# Mutating a minibinder against a bacterial toxin

The target was a bacterial toxin, or possibly one domain of it: MSIRWDPLKNEWLKRTRGISFEDILRAPFVAIEQHPKRPNQKLMLFEREGYIWVVPYVENGEEVFLKTLFPSRMYTKKWIRGELE

The starting design was a 74-residue minibinder: SSTDDRIDRLEIAFQFDYDDEIDDRFDRLRAKLMKSGGLSPAAALEIIEKVMNELEDAYEEEFMEELEKALEDD

The target site offered exposed hydrophobic side chains, including Leu8, Trp12, Phe70 and Met74, among many lysines and arginines. The binder's first helix lay across it, placing Phe16 against target His35, Pro36, Leu43 and Phe70, and Phe26 against target Leu8, Lys9 and Trp12, while several aspartates formed salt bridges. Its second helix added contacts around target Trp12.

All structures and binding outcomes here were predicted by computer, not measured. Each mutant was made from the running best, initially the starting design, and compared with it.

Mutant 1. Leu39→Tyr was predicted to weaken binding. This leucine sat in a binder loop without any lasting target contact, and with tyrosine the complex could not be modelled reliably. The contacts did not explain the loss, and leucine stayed.

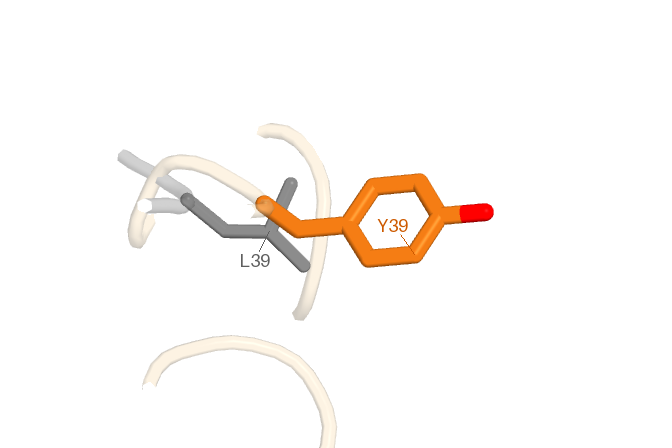
Leu39→Tyr is overlaid on the earlier pose, with the old side chain gray and the new one orange; target residues, blue in close-ups, are too distant to appear here. Only one of the repeated predictions is pictured each time, with dashes for its possible hydrogen bonds; the text follows the consensus of the predictions, so the two can differ.

Mutant 2. Ile22→Val, Phe26→Ser and Glu49→Ala together were expected to reduce affinity and were discarded. In the first helix, binder Ile22 and Phe26 had both rested on target Trp12, while Glu49 in the second had paired with target Arg15. The mutant had no dependable binding pose. Lost hydrophobic cover and a lost charge pair were plausible causes, but their shares could not be separated.

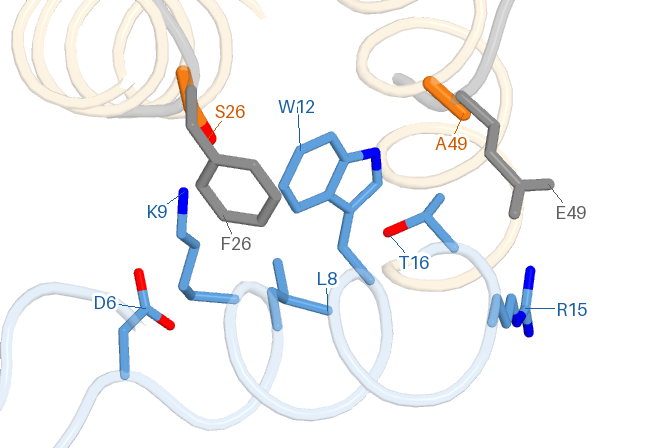
Phe26→Ser and Glu49→Ala are shown with target Leu8, Lys9, Trp12 and Arg15.

Mutant 3. With Glu11→Asp and Glu56→Gln, the modelled interaction got weaker. Binder Glu11 had leaned on target Arg73 from the first helix, whereas Glu56 in the second had no consistent partner. One mutation shortened a side chain and the other removed a charge, but the mutant's placement was too uncertain to show which mattered. Neither was kept.

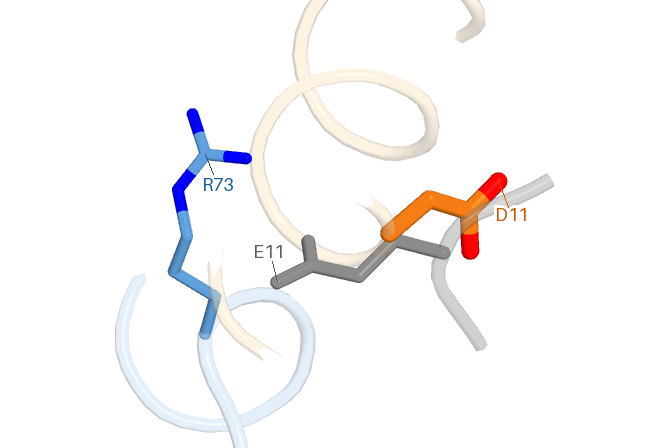
Glu11→Asp is overlaid on the earlier pose beside target Arg73.

Mutant 4. Leu45→Ala was predicted to be damaging. From the binder's second helix, leucine had nestled among target Leu8, Glu11, Trp12 and Arg15. With alanine, no convincing complex emerged, probably because a lone methyl group could not fill that space. The starting design remained the running best.

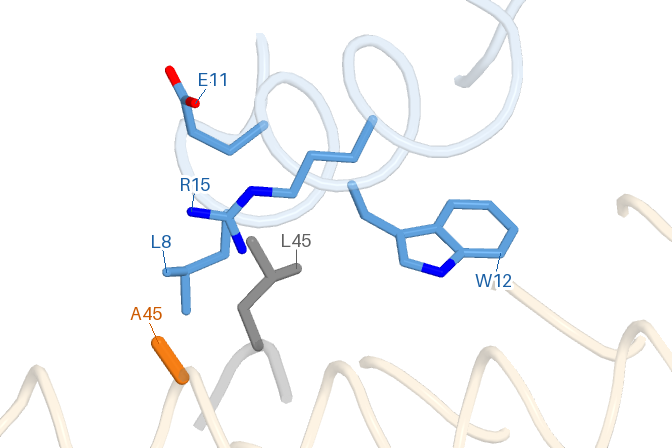
Leu45→Ala is shown among target Leu8, Glu11, Trp12 and Arg15.

Mutant 5. Asp19→Tyr with Phe63→Tyr was predicted to strengthen binding and became the running best. In the first helix, binder Asp19 had formed a salt bridge with target Arg17 and touched target Thr68 and Phe70. Tyrosine instead lay against that arginine and phenylalanine, both good partners for an aromatic ring. Binder Gln15 also gained a hydrogen bond to target Ser72. Position 63, in the second helix, made no persistent contact before or after, so Tyr19 seemed the likelier contributor, although it was never tested alone.

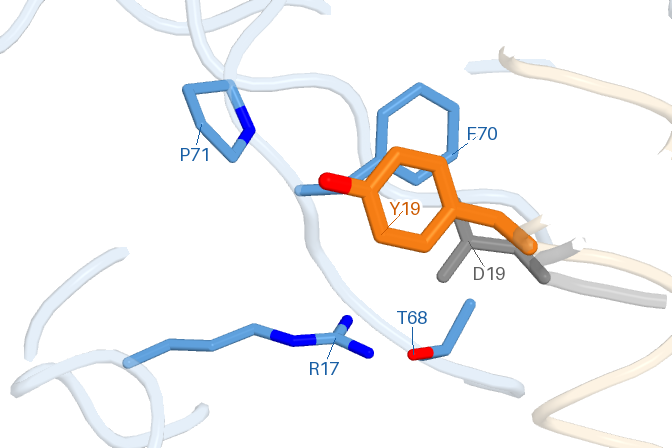
Asp19→Tyr is shown with target Arg17, Thr68, Phe70 and Pro71.

Mutant 6. Asp23→Glu was expected to reduce affinity and was dropped. This first-helix position kept its salt bridges to target Lys9 and Lys67 but lost contact with target Thr68. Elsewhere, binder Gln15 lost its hydrogen bond to target Ser72, while binder Asp4 gained salt bridges to target Arg73 and Lys77. The extra methylene may have nudged the helix into a poorer fit.

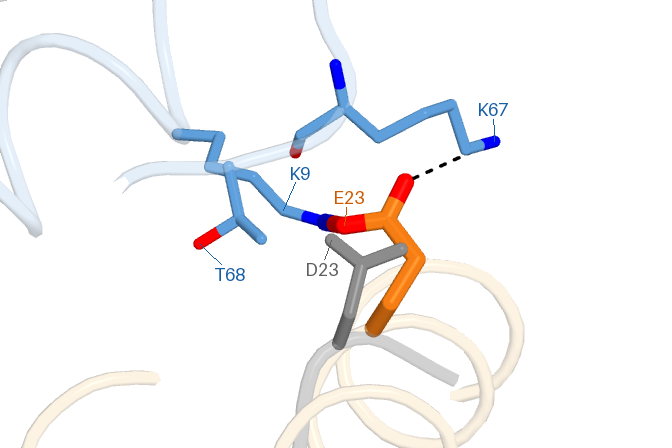
Asp23→Glu is shown with target Lys9, Lys67 and Thr68.

Mutant 7. Asp23→Asn was expected to enhance affinity and was carried forward. The neutral amide gave up the salt bridges, hydrogen-bonded to target Lys9 and stayed against target Thr68. Taken with the glutamate result, this suggested that the position suited a short polar side chain and did not need a charge, perhaps because an amide costs less to remove from water.

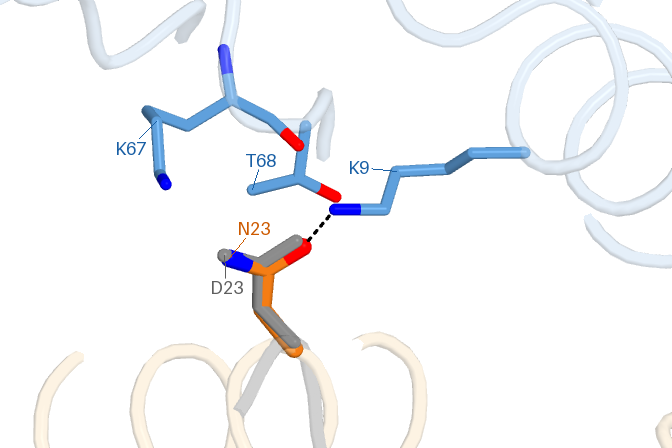
Asp23→Asn is shown with target Lys9, Lys67 and Thr68.

Mutant 8. Asp20→Met made the modelled interaction stronger and was kept. From the first helix, aspartate had hydrogen-bonded to target His35 and paired with target Arg38. Methionine instead packed against both and reached target Phe70. A flexible, nonpolar chain probably suited these rings and the arginine's hydrocarbon stem, while binder Asp24 could still supply a countercharge.

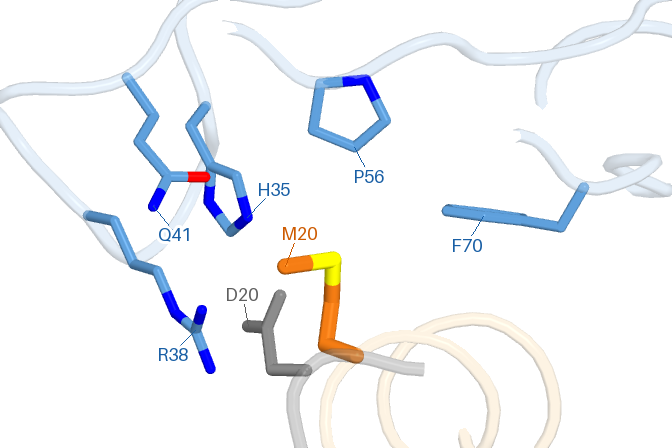
Asp20→Met is shown with target His35, Arg38, Pro56 and Phe70.

Mutant 9. Glu11→Asp, Ile12→Phe and Gln15→Asp, all in the first helix, were together predicted to be advantageous and entered the running best. Binder position 11 switched its salt bridge from target Arg73 to Lys77. Phenylalanine kept isoleucine's contact with target Met74, left Arg73 and reached target Pro36 and Lys37. Position 15 exchanged hydrogen bonds to the target backbone at Pro71 and Arg73 for one to Ser72. The broader ring may have helped, but no mutation was isolated. Glu11→Asp had also appeared in mutant 3, so its own effect remained unclear.

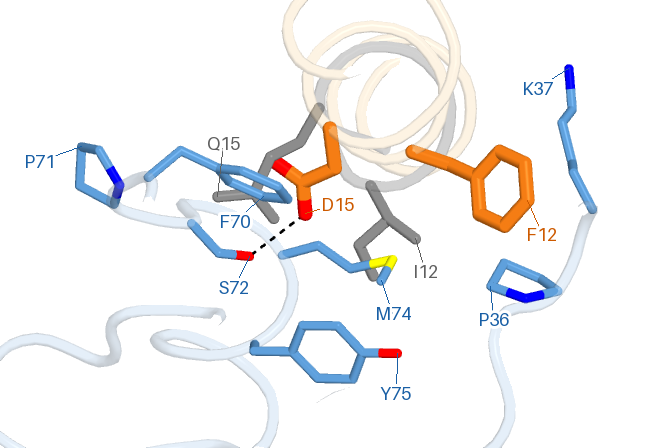
Gln15→Asp and Ile12→Phe are shown near target Pro36, Lys37, Ser72 and Met74, with the old binder overlaid on the new pose.

Mutant 10. Phe14→Ser was predicted to weaken binding greatly and was rejected. This first-helix ring had only grazed target Arg73, and serine found no stable partner. Nearby, binder Asp11 lost its salt bridge to target Lys77, and binder Phe12 left target Pro36. The ring's direct contact hardly explained so large a loss; it may have supported the binder's own structure.

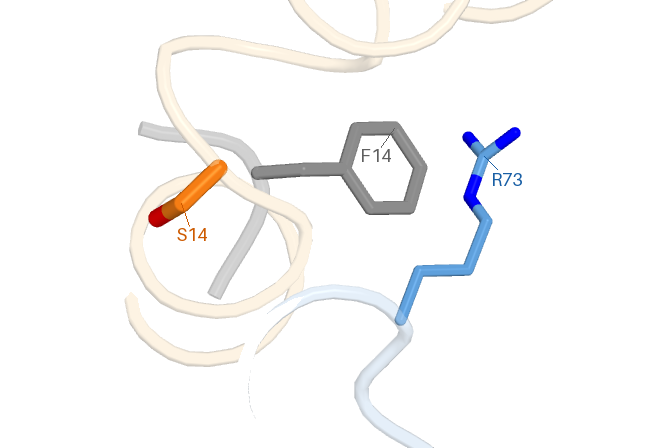
Phe14→Ser is shown beside target Arg73.

Mutant 11. Phe16→Leu gave a weaker modelled interaction, so phenylalanine stayed. Leucine still touched target His35, Pro36 and Leu43 and picked up Phe70, but it lost the ring's contacts with target Met74 and Tyr75. The smaller side chain apparently could not span the whole pocket.

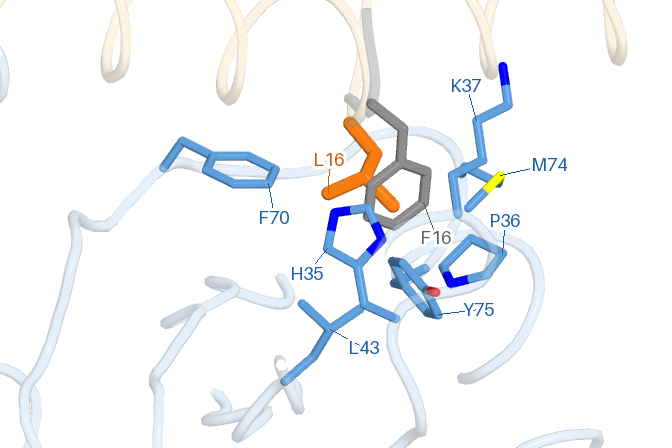
Phe16→Leu is shown among target His35, Pro36, Leu43, Phe70, Met74 and Tyr75.

Mutant 12. Phe26→Val was expected to reduce affinity sharply and was discarded. Phenylalanine had lain against target Lys9 and Trp12, and with valine the binder could not be placed with any certainty. Valine is short, branched near the backbone and a poor helix former, so it probably could not replace the ring.

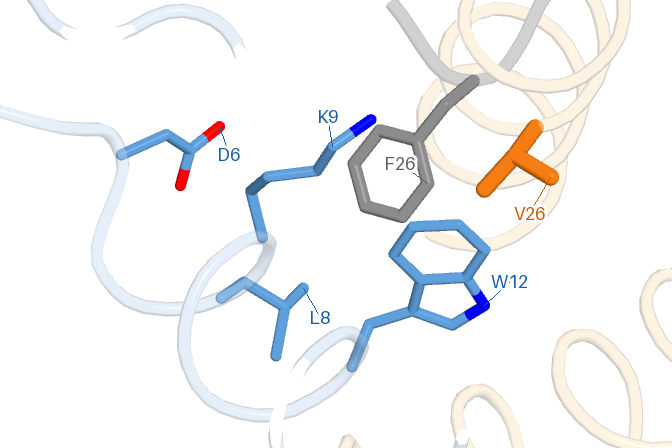
Phe26→Val is shown with target Asp6, Leu8, Lys9 and Trp12.

Mutant 13. Phe14→Ser with Ile48→Leu was predicted to be severely damaging, and neither was kept. In the second helix, leucine made fuller contact with target Leu8 than isoleucine had. However, the binder shifted, and its Asp8 and Asp11 lost contacts with the target's Arg73 to Lys77 stretch. Since Phe14→Ser alone had caused a large predicted loss, it was the likely culprit again.

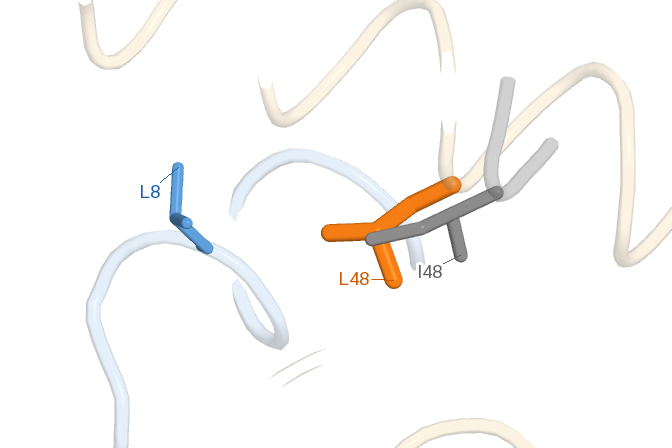
Ile48→Leu is shown beside target Leu8.

Mutant 14. After Phe12→Lys and Tyr63→Phe, the modelled interaction got weaker, and the running best stood. Lysine retained contacts with target Pro36 and Met74 but lost target Lys37, whose like charge may have repelled it. Binder Tyr63 had by now settled against target Arg73, a contact phenylalanine did not maintain. Either mutation could have been responsible.

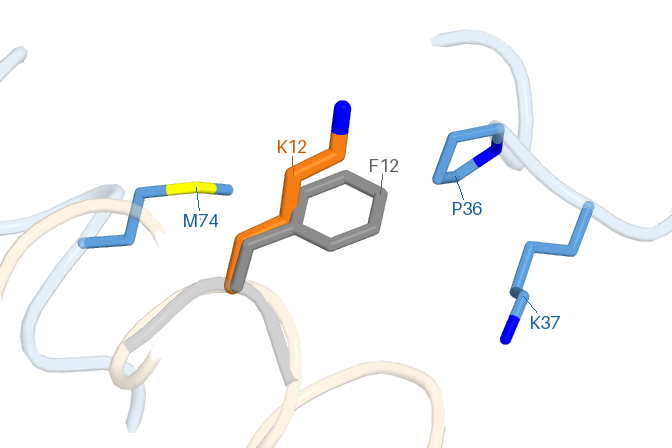
Phe12→Lys is shown with target Pro36, Lys37 and Met74.

Mutant 15. Phe16→Met with Leu45→Ile was predicted to weaken binding and was set aside. Methionine touched target Pro36, Phe70 and Tyr75 but lost His35, Leu43 and Met74. Isoleucine held target Leu8 and Trp12 but lost Glu11 and Arg15. Both replacements were hydrophobic, suggesting that shape also mattered at one or both positions.

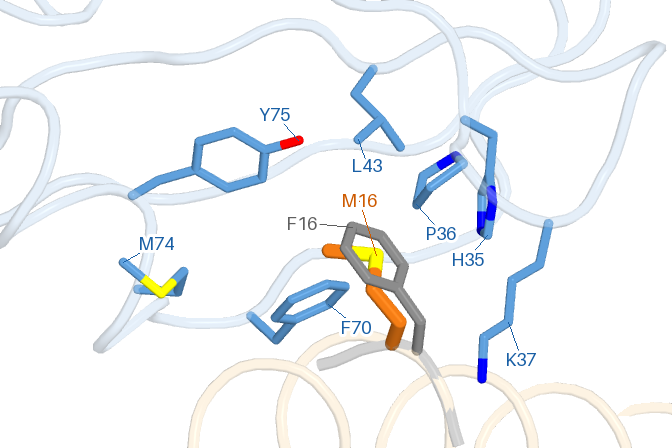
Phe16→Met is shown among target His35, Pro36, Leu43, Phe70, Met74 and Tyr75.

Mutant 16. Glu60→Leu was expected to reduce affinity, so glutamate stayed. It had formed a salt bridge from the second helix to target Arg73, whereas leucine made no lasting contact. Binder Asp11 gained a bridge to that arginine, apparently without making up the difference, and binder Phe16 lost touch with target Met74.

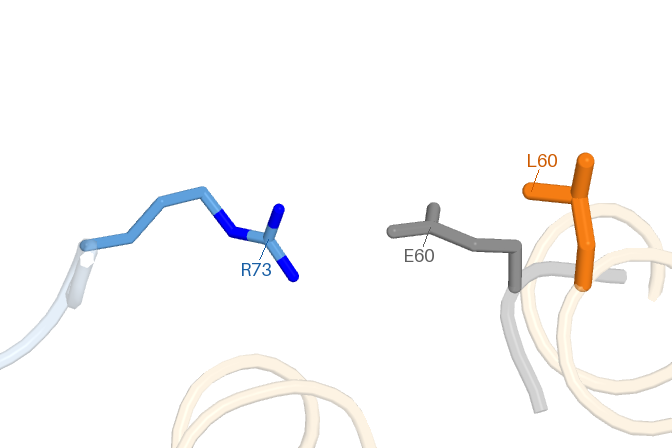
Glu60→Leu is shown beside target Arg73.

Mutant 17. Pro41→Phe was predicted to be highly damaging and was rejected. Proline had only brushed target Leu8; phenylalanine found no regular partner, and the binder moved on the target. The contacts explained little, but proline's rigid backbone may have helped set the beginning of the second helix.

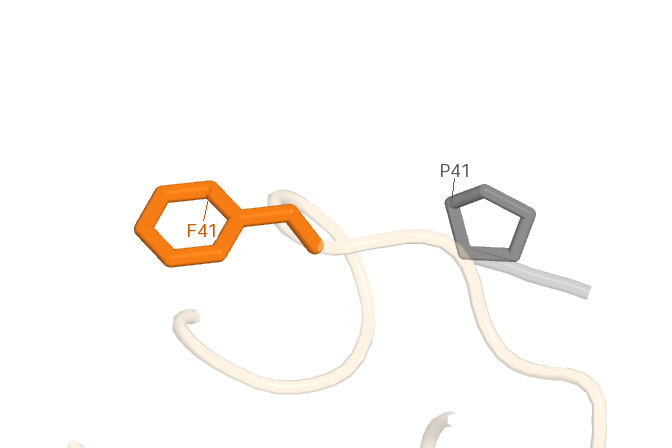
Pro41→Phe is shown with the old binder overlaid on the new pose and no target residue near enough to draw.

The best design overall was mutant 9: SSTDDRIDRLDFAFDFDYYMEINDRFDRLRAKLMKSGGLSPAAALEIIEKVMNELEDAYEEEYMEELEKALEDD

It carried Glu11→Asp, Ile12→Phe, Gln15→Asp, Asp19→Tyr, Asp20→Met, Asp23→Asn and Phe63→Tyr. Its interface was modelled with confidence, and its predicted binding was far stronger than that of the starting design.

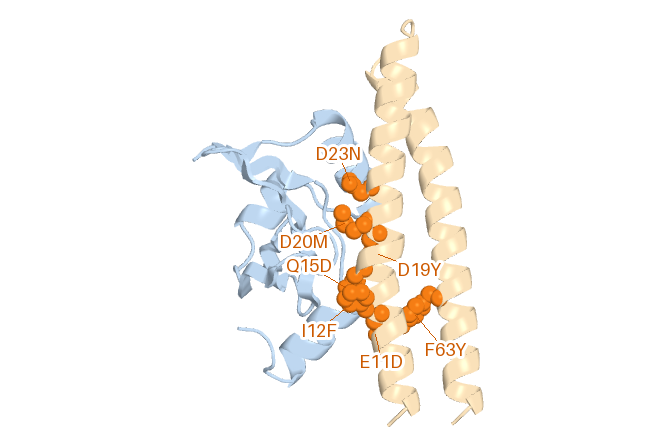
The final complex is shown with the target pale blue, the binder pale orange and the side chains that differ from the start as orange spheres.

For this target, the predictions favored large, well-fitted hydrophobic side chains: binder Phe16 in the pocket between target His35 and Tyr75, and binder Phe26 and Leu45 around target Trp12. They also favored methionine at binder position 20 against target Arg38, and a short, neutral amide at 23 beside target Lys9. Aromatic rings at binder positions 12 and 19 belonged to favorable combinations. Around this core, binder acids at 8, 11, 17, 24, 27, 49, 56 and 60 met the target's lysines and arginines, although positions 20 and 23 did better without their salt bridges. The predictions argued against shrinking the hydrophobic anchors, putting glutamate at 23 or trading the acid at 60 for leucine. They also favored keeping binder Phe14 and Pro41, however little either touched the target.